Side-chain swaps in a minibinder against an HxlR family regulator

The target was an HxlR family transcriptional regulator from Actinomycetes, possibly a single domain of it.

Target sequence: MTRSRAQDPDVCGVTAAIAVIDGKWKTALLWVLESGPHRPGELRRQLPGLSEKVLTQTLREMEGDGLVHREVYDVRPLKTEYSLTPFGRDLSEALAPLSDWGHRRLERLAAAS

Starting binder: SEPFSAGVSRRDFVGFFLLDMLYRAVMNGEGDKEDREDLIRIVLVSVRDSNPAALRRYLDGLPPEQREAFQRILAQ

Predicted complex (target, then binder):
């Protein structure tokens, strides 16, 4: 079977999107990478409590989801940077209308009480 | 009144989503509370610095308990 996880007929688009944003470290990394490419050490310095092991695993998952790009520069010492792909930025933009809807719901609840 | 999304950057929306996730984790007793509150502070400060009007609207729309918690964290 050569189908990617994103093309699995048992996974709908909504479920796939939820699976990405349901992880706190994936969301935190999206947040940091919105400002540009980062080296792994820079990511850890900005995100208290994020271990090297968890960072590496999370970045691999995000690469597999098509959200981040890993660039390795052939310099000494080797330099690795992570950045958002266009697809990763699209996910971040999709959060705006959802957040707006959620905010309006909270306003309705406050007005009703 | 002005829509919540007015003048809010992509990064700030991701930040708000992250804040809500972190708050739920604190309320559920998940993980190290100090680490999560430190990250909450980092995100709150970042949004305050980039777009204080958006942060104010976000906080005003929160349930009172959550808003008070974030205000306390910001005051640290």
């Amino acid at each position: 079977m050569t189908r990617s996880r994103a093309q699995d007929p048992d996974v709908c688009g909504v479920t796939a999107a939820i699976a990405v944003i349901d992880g706190k470290w994936k969301t935190a990394l999206l947040w940091v990478l919105e400002s540009g490419p980062h080296r792994p050490g820079e990511l850890r310095r900005q995100l208290p409590g994020l271990s090297e092991k968890v960072l590496t695993q999370t970045l691999r998952e995000m690469e597999g989801d098509g959200l981040v790009h890993r660039e390795v520069y052939d310099v000494r010492p080797l330099k690795t940077e992570y950045s958002l792909t266009p697809f990763g930025r699209d996910l971040s933009e999709a959060l705006a209308p959802l957040s707006d809807w959620g905010h309006r719901r909270l306003e309705r609840l406050a007005a009703a009480s | 009144s002005e829509p919540f999304s007015a003048g809010v950057s992509r990064r700030d929306f991701v930040g708000f989503f992250l804040l809500d996730m972190l708050y739920r984790a604190v309320m559920n007793g998940e993980g190290d509370k100090e680490d999560r509150e430190d990250l909450i502070r980092i995100v709150l400060v970042s949004v305050r610095d980039s777009n204080p009007a958006a942060l104010r609207r976000y906080l005003d729309g929160l349930p009172p308990e959550q808003r008070e918690a974030f205000q306390r964290i910001l005051a640290q």

None of these binders was made or tested; the structures and the effects on binding are all predictions.

The first step was Met21Arg, in binder helix 1, and scoring it suggested poorer binding. The methionine had rested against target Ile21, Asp22, Gly23, Lys24 and Thr27, while the arginine variant could not be placed reliably. A long cationic side chain probably sat badly beside target Lys24. The starting design remained the current lead.

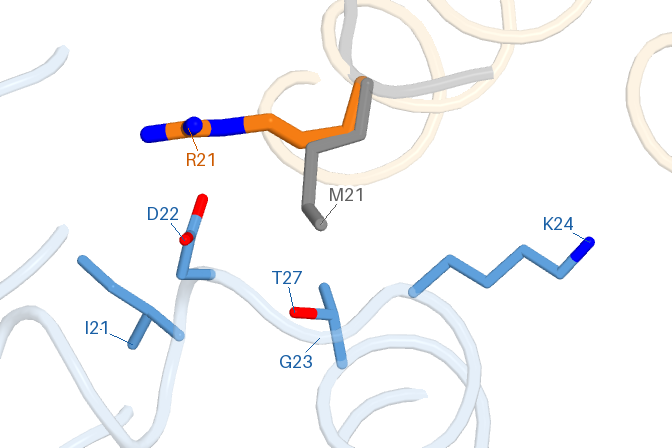
Met21Arg overlaid on the earlier pose near target Ile21, Asp22, Lys24 and Thr27, with the old side chain gray, the new one orange and target residues blue. Only one of the repeated predictions is pictured each time, with dashes for its possible hydrogen bonds; the text goes by what most predictions agree on, which may be fewer bonds.

For the Phe13Trp variant, also in helix 1, predicted affinity held roughly steady. Both rings lay against target Ala96 and Ser99, and the larger one also reached Asp100. Binder Arg11 gained a hydrogen bond to target Ser35, but binder Ser5 lost its backbone bond to target Asp100. The gains and losses may have cancelled, and the swap was not kept.

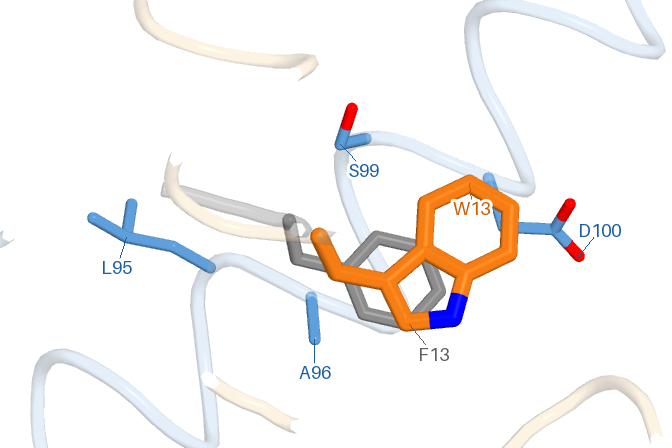
Phe13Trp with target Leu95, Ala96, Ser99 and Asp100.

Computed against the current lead, Arg36Asn in helix 2 came out strongly positive for binding. The arginine had held its positive charge close to target Lys24, whereas asparagine hydrogen-bonded to that lysine. Replacing repulsion with a neutral polar partner was the likely reason for the gain. This variant became the current lead.

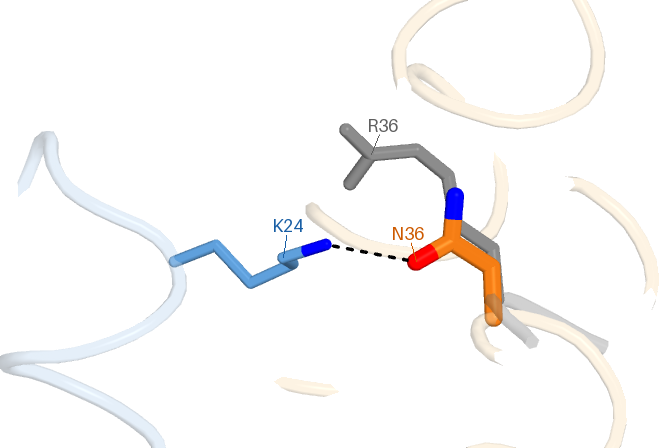
Arg36Asn beside target Lys24.

Once Asp35Phe was in helix 2, predicted affinity was much lower. Both side chains touched target loop residues Pro48 and Gly49, so the contacts did not explain the drop. The aspartate stayed.

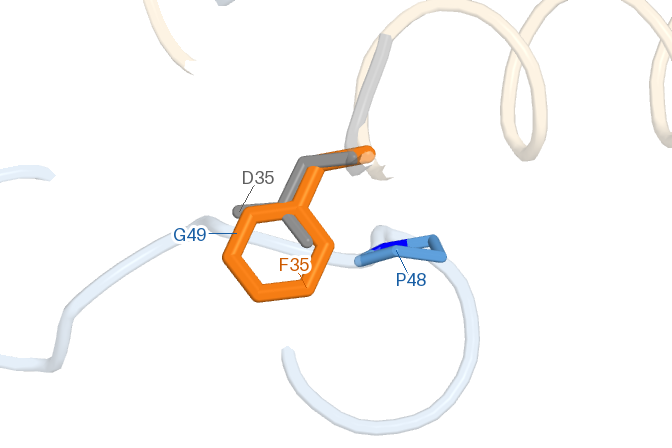
Asp35Phe with target Pro48 and Gly49.

Scoring Leu22Lys in helix 1 together with Leu39Lys in helix 2 suggested far poorer binding. Binder Leu22 had leaned on target Lys24, and binder Leu39 on target Trp25, Leu47 and Pro48. The variant had no dependable bound structure. One new charge would have faced a lysine and the other a greasy patch, so either could have been responsible. Both leucines were retained.

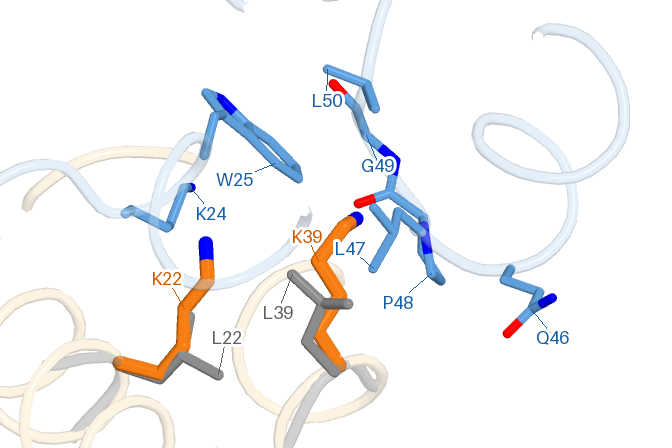
Leu22Lys and Leu39Lys overlaid on the earlier pose, with target Lys24, Trp25, Leu47 and Pro48.

For the variant with Arg11Glu in helix 1 and Asn36Ser in helix 2, modelled affinity declined sharply. Binder Arg11 had hydrogen-bonded to the backbone of target Trp31 and lain against Trp31, Glu34 and Ser35, while binder Asn36 had bonded to target Lys24. No trustworthy complex emerged. Glutamate might have repelled target Glu34, and serine might have been too short to reach the lysine, but the two effects could not be separated. Neither swap went forward.

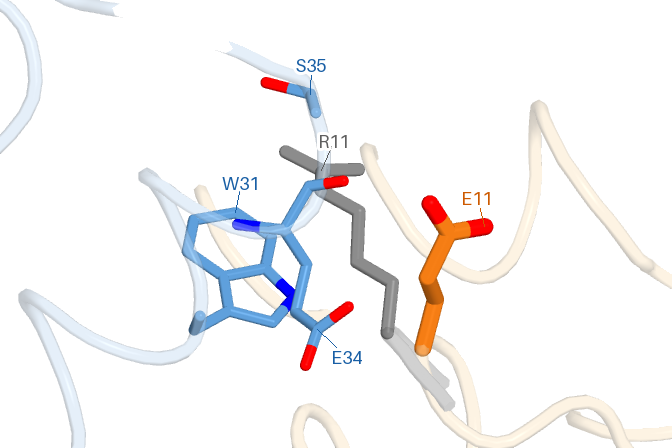
Arg11Glu overlaid on the earlier pose, with target Trp31, Glu34 and Ser35.

The computed outcome for Val14Asn, in helix 1, was strongly negative for binding. Valine had nestled against target Leu30, Trp31 and Ser92. Asparagine instead made hydrogen bonds to target Glu34 and Ser92 and to the backbone of Ser92 and Ala96, while binder Phe4 and Ser5 lost their bonds to target Asp100. The new polar contacts apparently did not repay the lost hydrophobic fit and loop anchoring, plausibly because burying an amide means stripping water from it. Valine stayed.

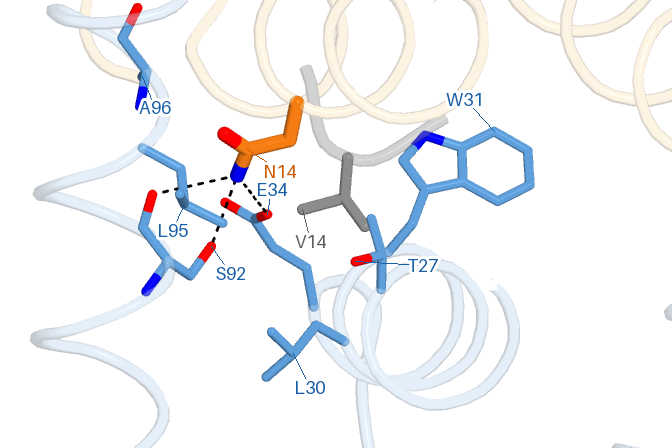
Val14Asn among target Leu30, Trp31, Glu34, Ser92 and Ala96.

With Asp35Gly and Leu39Phe both in helix 2, affinity was expected to be lower. Phenylalanine kept the leucine's contacts with target Trp25, Leu47 and Pro48 and added Ala28 and Trp31. Glycine only grazed target Pro48, where aspartate had met both Pro48 and Gly49, and binder Asp38 also left that proline. Glycine may have loosened the helix, or the ring may have crowded the site. The pair was dropped.

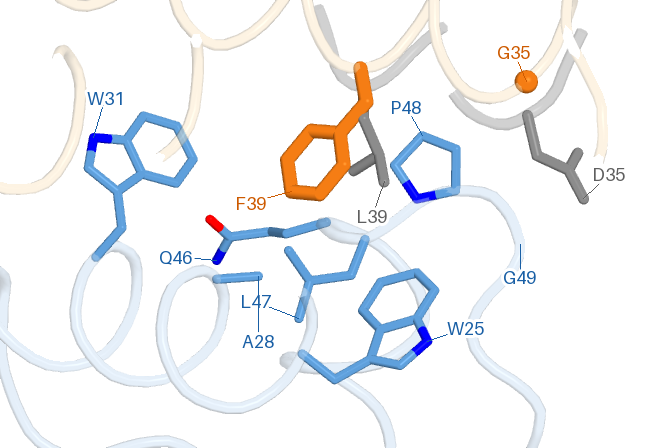
Asp35Gly and Leu39Phe with target Trp25, Ala28, Trp31, Leu47, Pro48 and Gly49.

Scoring Ser5Arg in the binder's N-terminal loop with Arg10Tyr in helix 1 pointed to much poorer binding. Serine's backbone and side-chain hydrogen bonds to target Asp100 gave way to a glancing contact, and binder Phe4 lost its backbone bond there too. Tyrosine sat against target Glu93 and Ala96, without the arginine's salt bridges to Glu34 and Glu93. This step alone could not show which loss mattered, and the current lead stood.

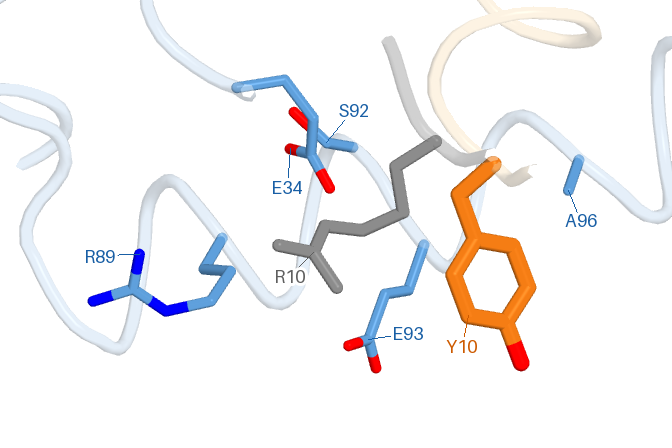
Arg10Tyr with target Glu34, Arg89, Ser92, Glu93 and Ala96.

For the helix 1 pair Phe17Leu and Met21Gln, predicted affinity improved. Leucine kept the ring's contact with target Ile21 and added Thr27. Methionine had touched target Asp22, Gly23 and Thr27, whereas glutamine lay along Lys24 and Thr27 and hydrogen-bonded to Thr27 and the Ile21 backbone. A neutral amide seemed to suit this partly polar patch, although neither swap could be credited alone. Both entered the current lead.

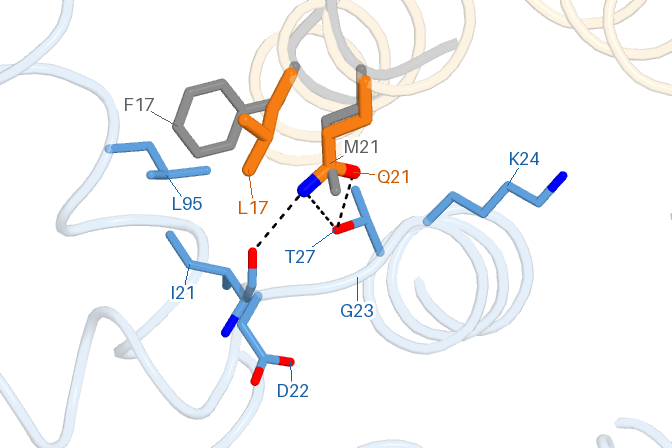
Phe17Leu and Met21Gln with target Ile21, Asp22, Gly23, Lys24, Thr27 and Leu95.

Computed against that lead, Gly15Lys in helix 1 was heavily negative for binding. Glycine had just brushed target Trp31, and the lysine variant gave no credible docked arrangement. The helix probably passed too close to the tryptophan to leave room for a long charged side chain. Glycine was retained.

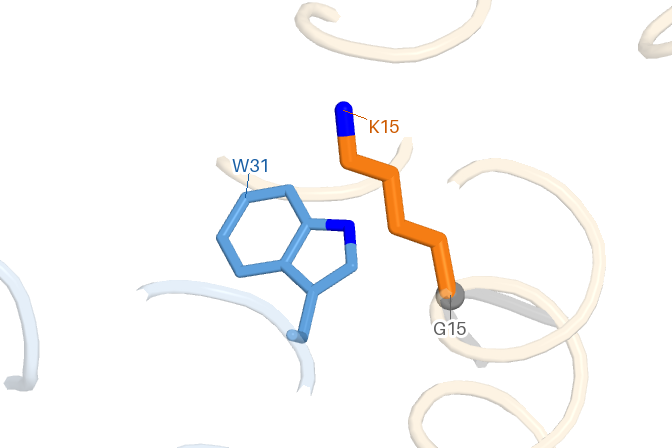
Gly15Lys overlaid on the earlier pose beside target Trp31.

Once Phe4Arg was in the loop and Gln21Arg in helix 1, modelled affinity was lower. Binder Arg4 still touched target His103 and hydrogen-bonded to it, but lacked the phenylalanine's backbone bond to Asp100. Binder Arg21 traded the glutamine's bonds to target Ile21 and Thr27 for one to the Asp22 backbone, and lay against Lys24. That agreed with the earlier arginine result at this position, though the loop swap may have contributed. Neither was kept.

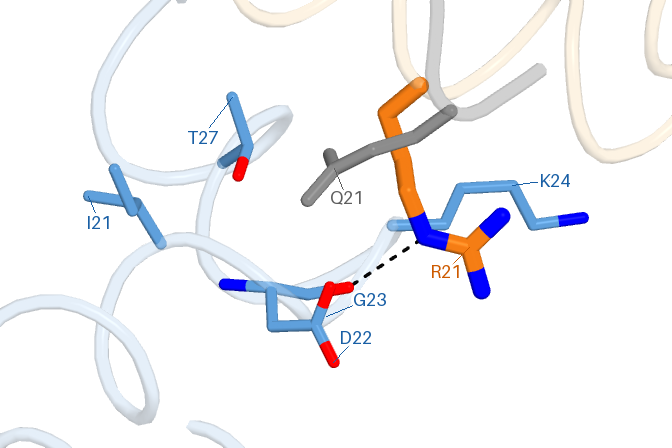
Gln21Arg with target Ile21, Asp22, Gly23, Lys24 and Thr27.

Scoring Arg10Gly, in helix 1, suggested essentially unchanged binding. Arginine had formed a salt bridge with target Glu34 and touched Arg89, Ser92 and Glu93, while glycine hardly reached the last two. Repulsion from target Arg89 may have been offsetting the salt bridge. It also hinted that the Ser5Arg and Arg10Tyr pair had suffered from something other than losing this arginine. The current lead did not change.

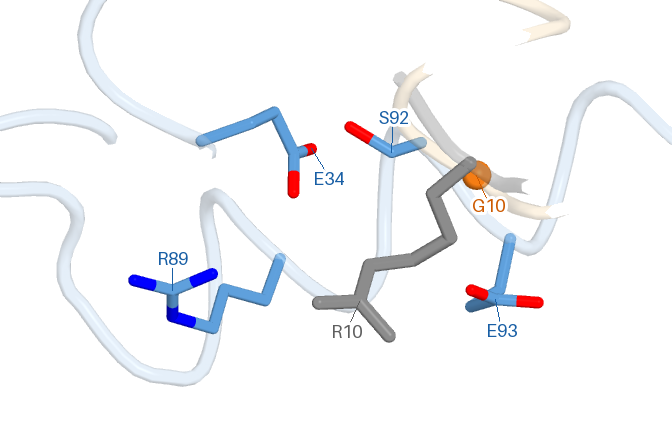
Arg10Gly with target Glu34, Arg89, Ser92 and Glu93.

For the Phe13Met variant in helix 1, computed affinity rose. Methionine kept the ring's contacts with target Leu95 and Ala96 and gave up Ser99. Meanwhile binder Pro3, Leu17 and Leu39 picked up target Asp100, Leu95 and Pro48, respectively. A slimmer, flexible hydrophobic side chain may have let the binder settle more closely. The swap joined the current lead.

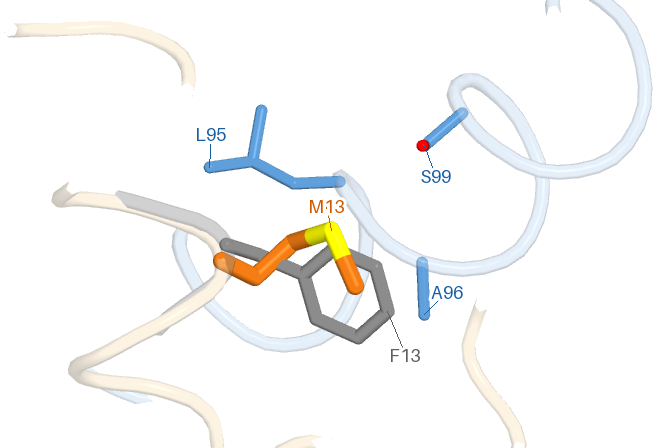
Phe13Met with target Leu95, Ala96 and Ser99.

Set against the current lead, the loop swap Phe4Asn was computed to be negative for binding. Phenylalanine had rested on target His103 with its backbone bonded to Asp100, whereas asparagine only skimmed Ala96, Ser99 and Asp100. Binder Pro3 and Ser5 also lost contacts, suggesting that the ring had helped hold the loop in place. Phenylalanine stayed.

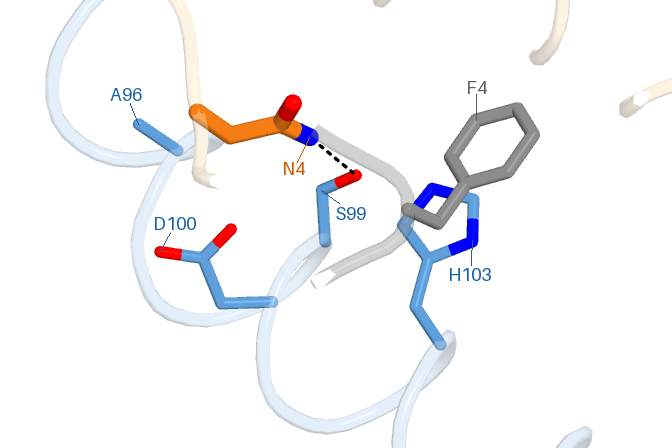
Phe4Asn, with the old binder overlaid on the new pose, near target Ala96, Ser99, Asp100 and His103.

With Pro3Ile in the loop and Leu17Pro in helix 1, predicted affinity was far lower. Isoleucine scarcely met target Asp100, on which the original proline had rested. Binder Pro17 kept target Leu95 and reached Ser99 but lost Ile21 and Thr27, and binder Phe4 lost target His103 and its bond to Asp100. Proline lacks the backbone NH that a helix relies on, so distortion was a likely cause, though that swap was not tried alone. Both were discarded.

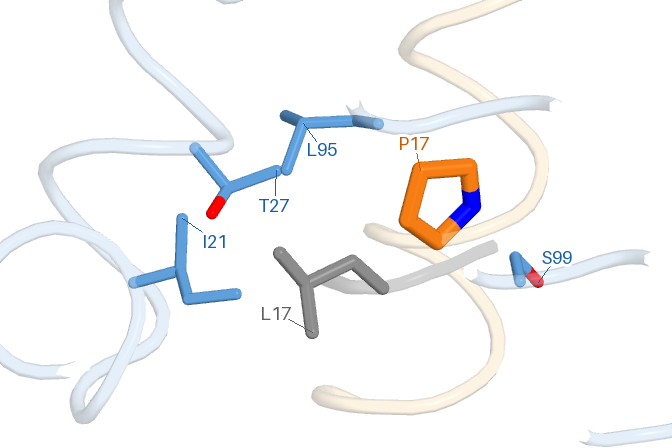
Leu17Pro with target Ile21, Thr27, Leu95 and Ser99.

The best design overall carried Phe13Met, Phe17Leu, Met21Gln and Arg36Asn, and was predicted to bind far better than the start, with a confidently modelled interface.

Final binder: SEPFSAGVSRRDMVGFLLLDQLYRAVMNGEGDKEDNEDLIRIVLVSVRDSNPAALRRYLDGLPPEQREAFQRILAQ

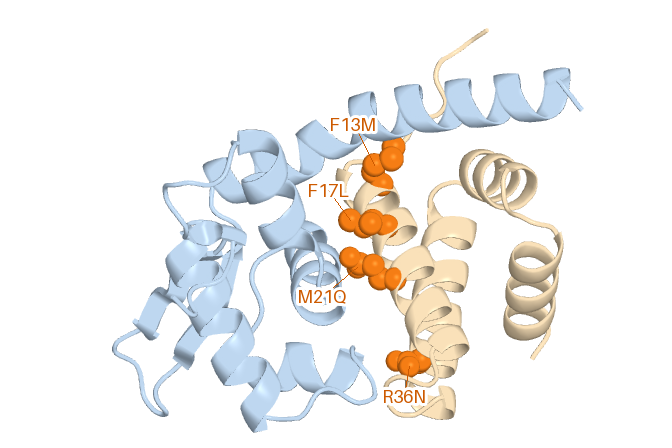
The whole final complex, with the target pale blue, the binder pale orange and side chains that differ from the start as orange spheres.

Taken together, the predictions favored a hydrophobic center. On binder helix 1, that meant Met13, Val14, Leu17 and Leu18 against target Ile21, Thr27, Leu30, Trp31, Leu95 and Ala96, with a small Gly15 beside the tryptophan. On helix 2, it meant Leu39 against target Trp25, Leu47 and Pro48. Binder Ile42, Val43 and Ser46 also covered target Trp31, though they, like Leu18, were never varied.

Around that center, the predictions favored neutral amides at binder positions 21 and 36 near target Lys24, with the clearest evidence for Asn36. They also favored keeping binder Asp35 by target Pro48, and binder Phe4 on target His103. Binder Ser5 and Arg11, bonded to target Asp100 and Trp31 respectively, looked worth keeping but were changed only in pairs, while Arg10 appeared dispensable. The things to avoid were positive charge near target Lys24, polar or charged residues in the hydrophobic center, a long side chain at binder position 15, an aromatic ring at 35 and, probably, proline within helix 1.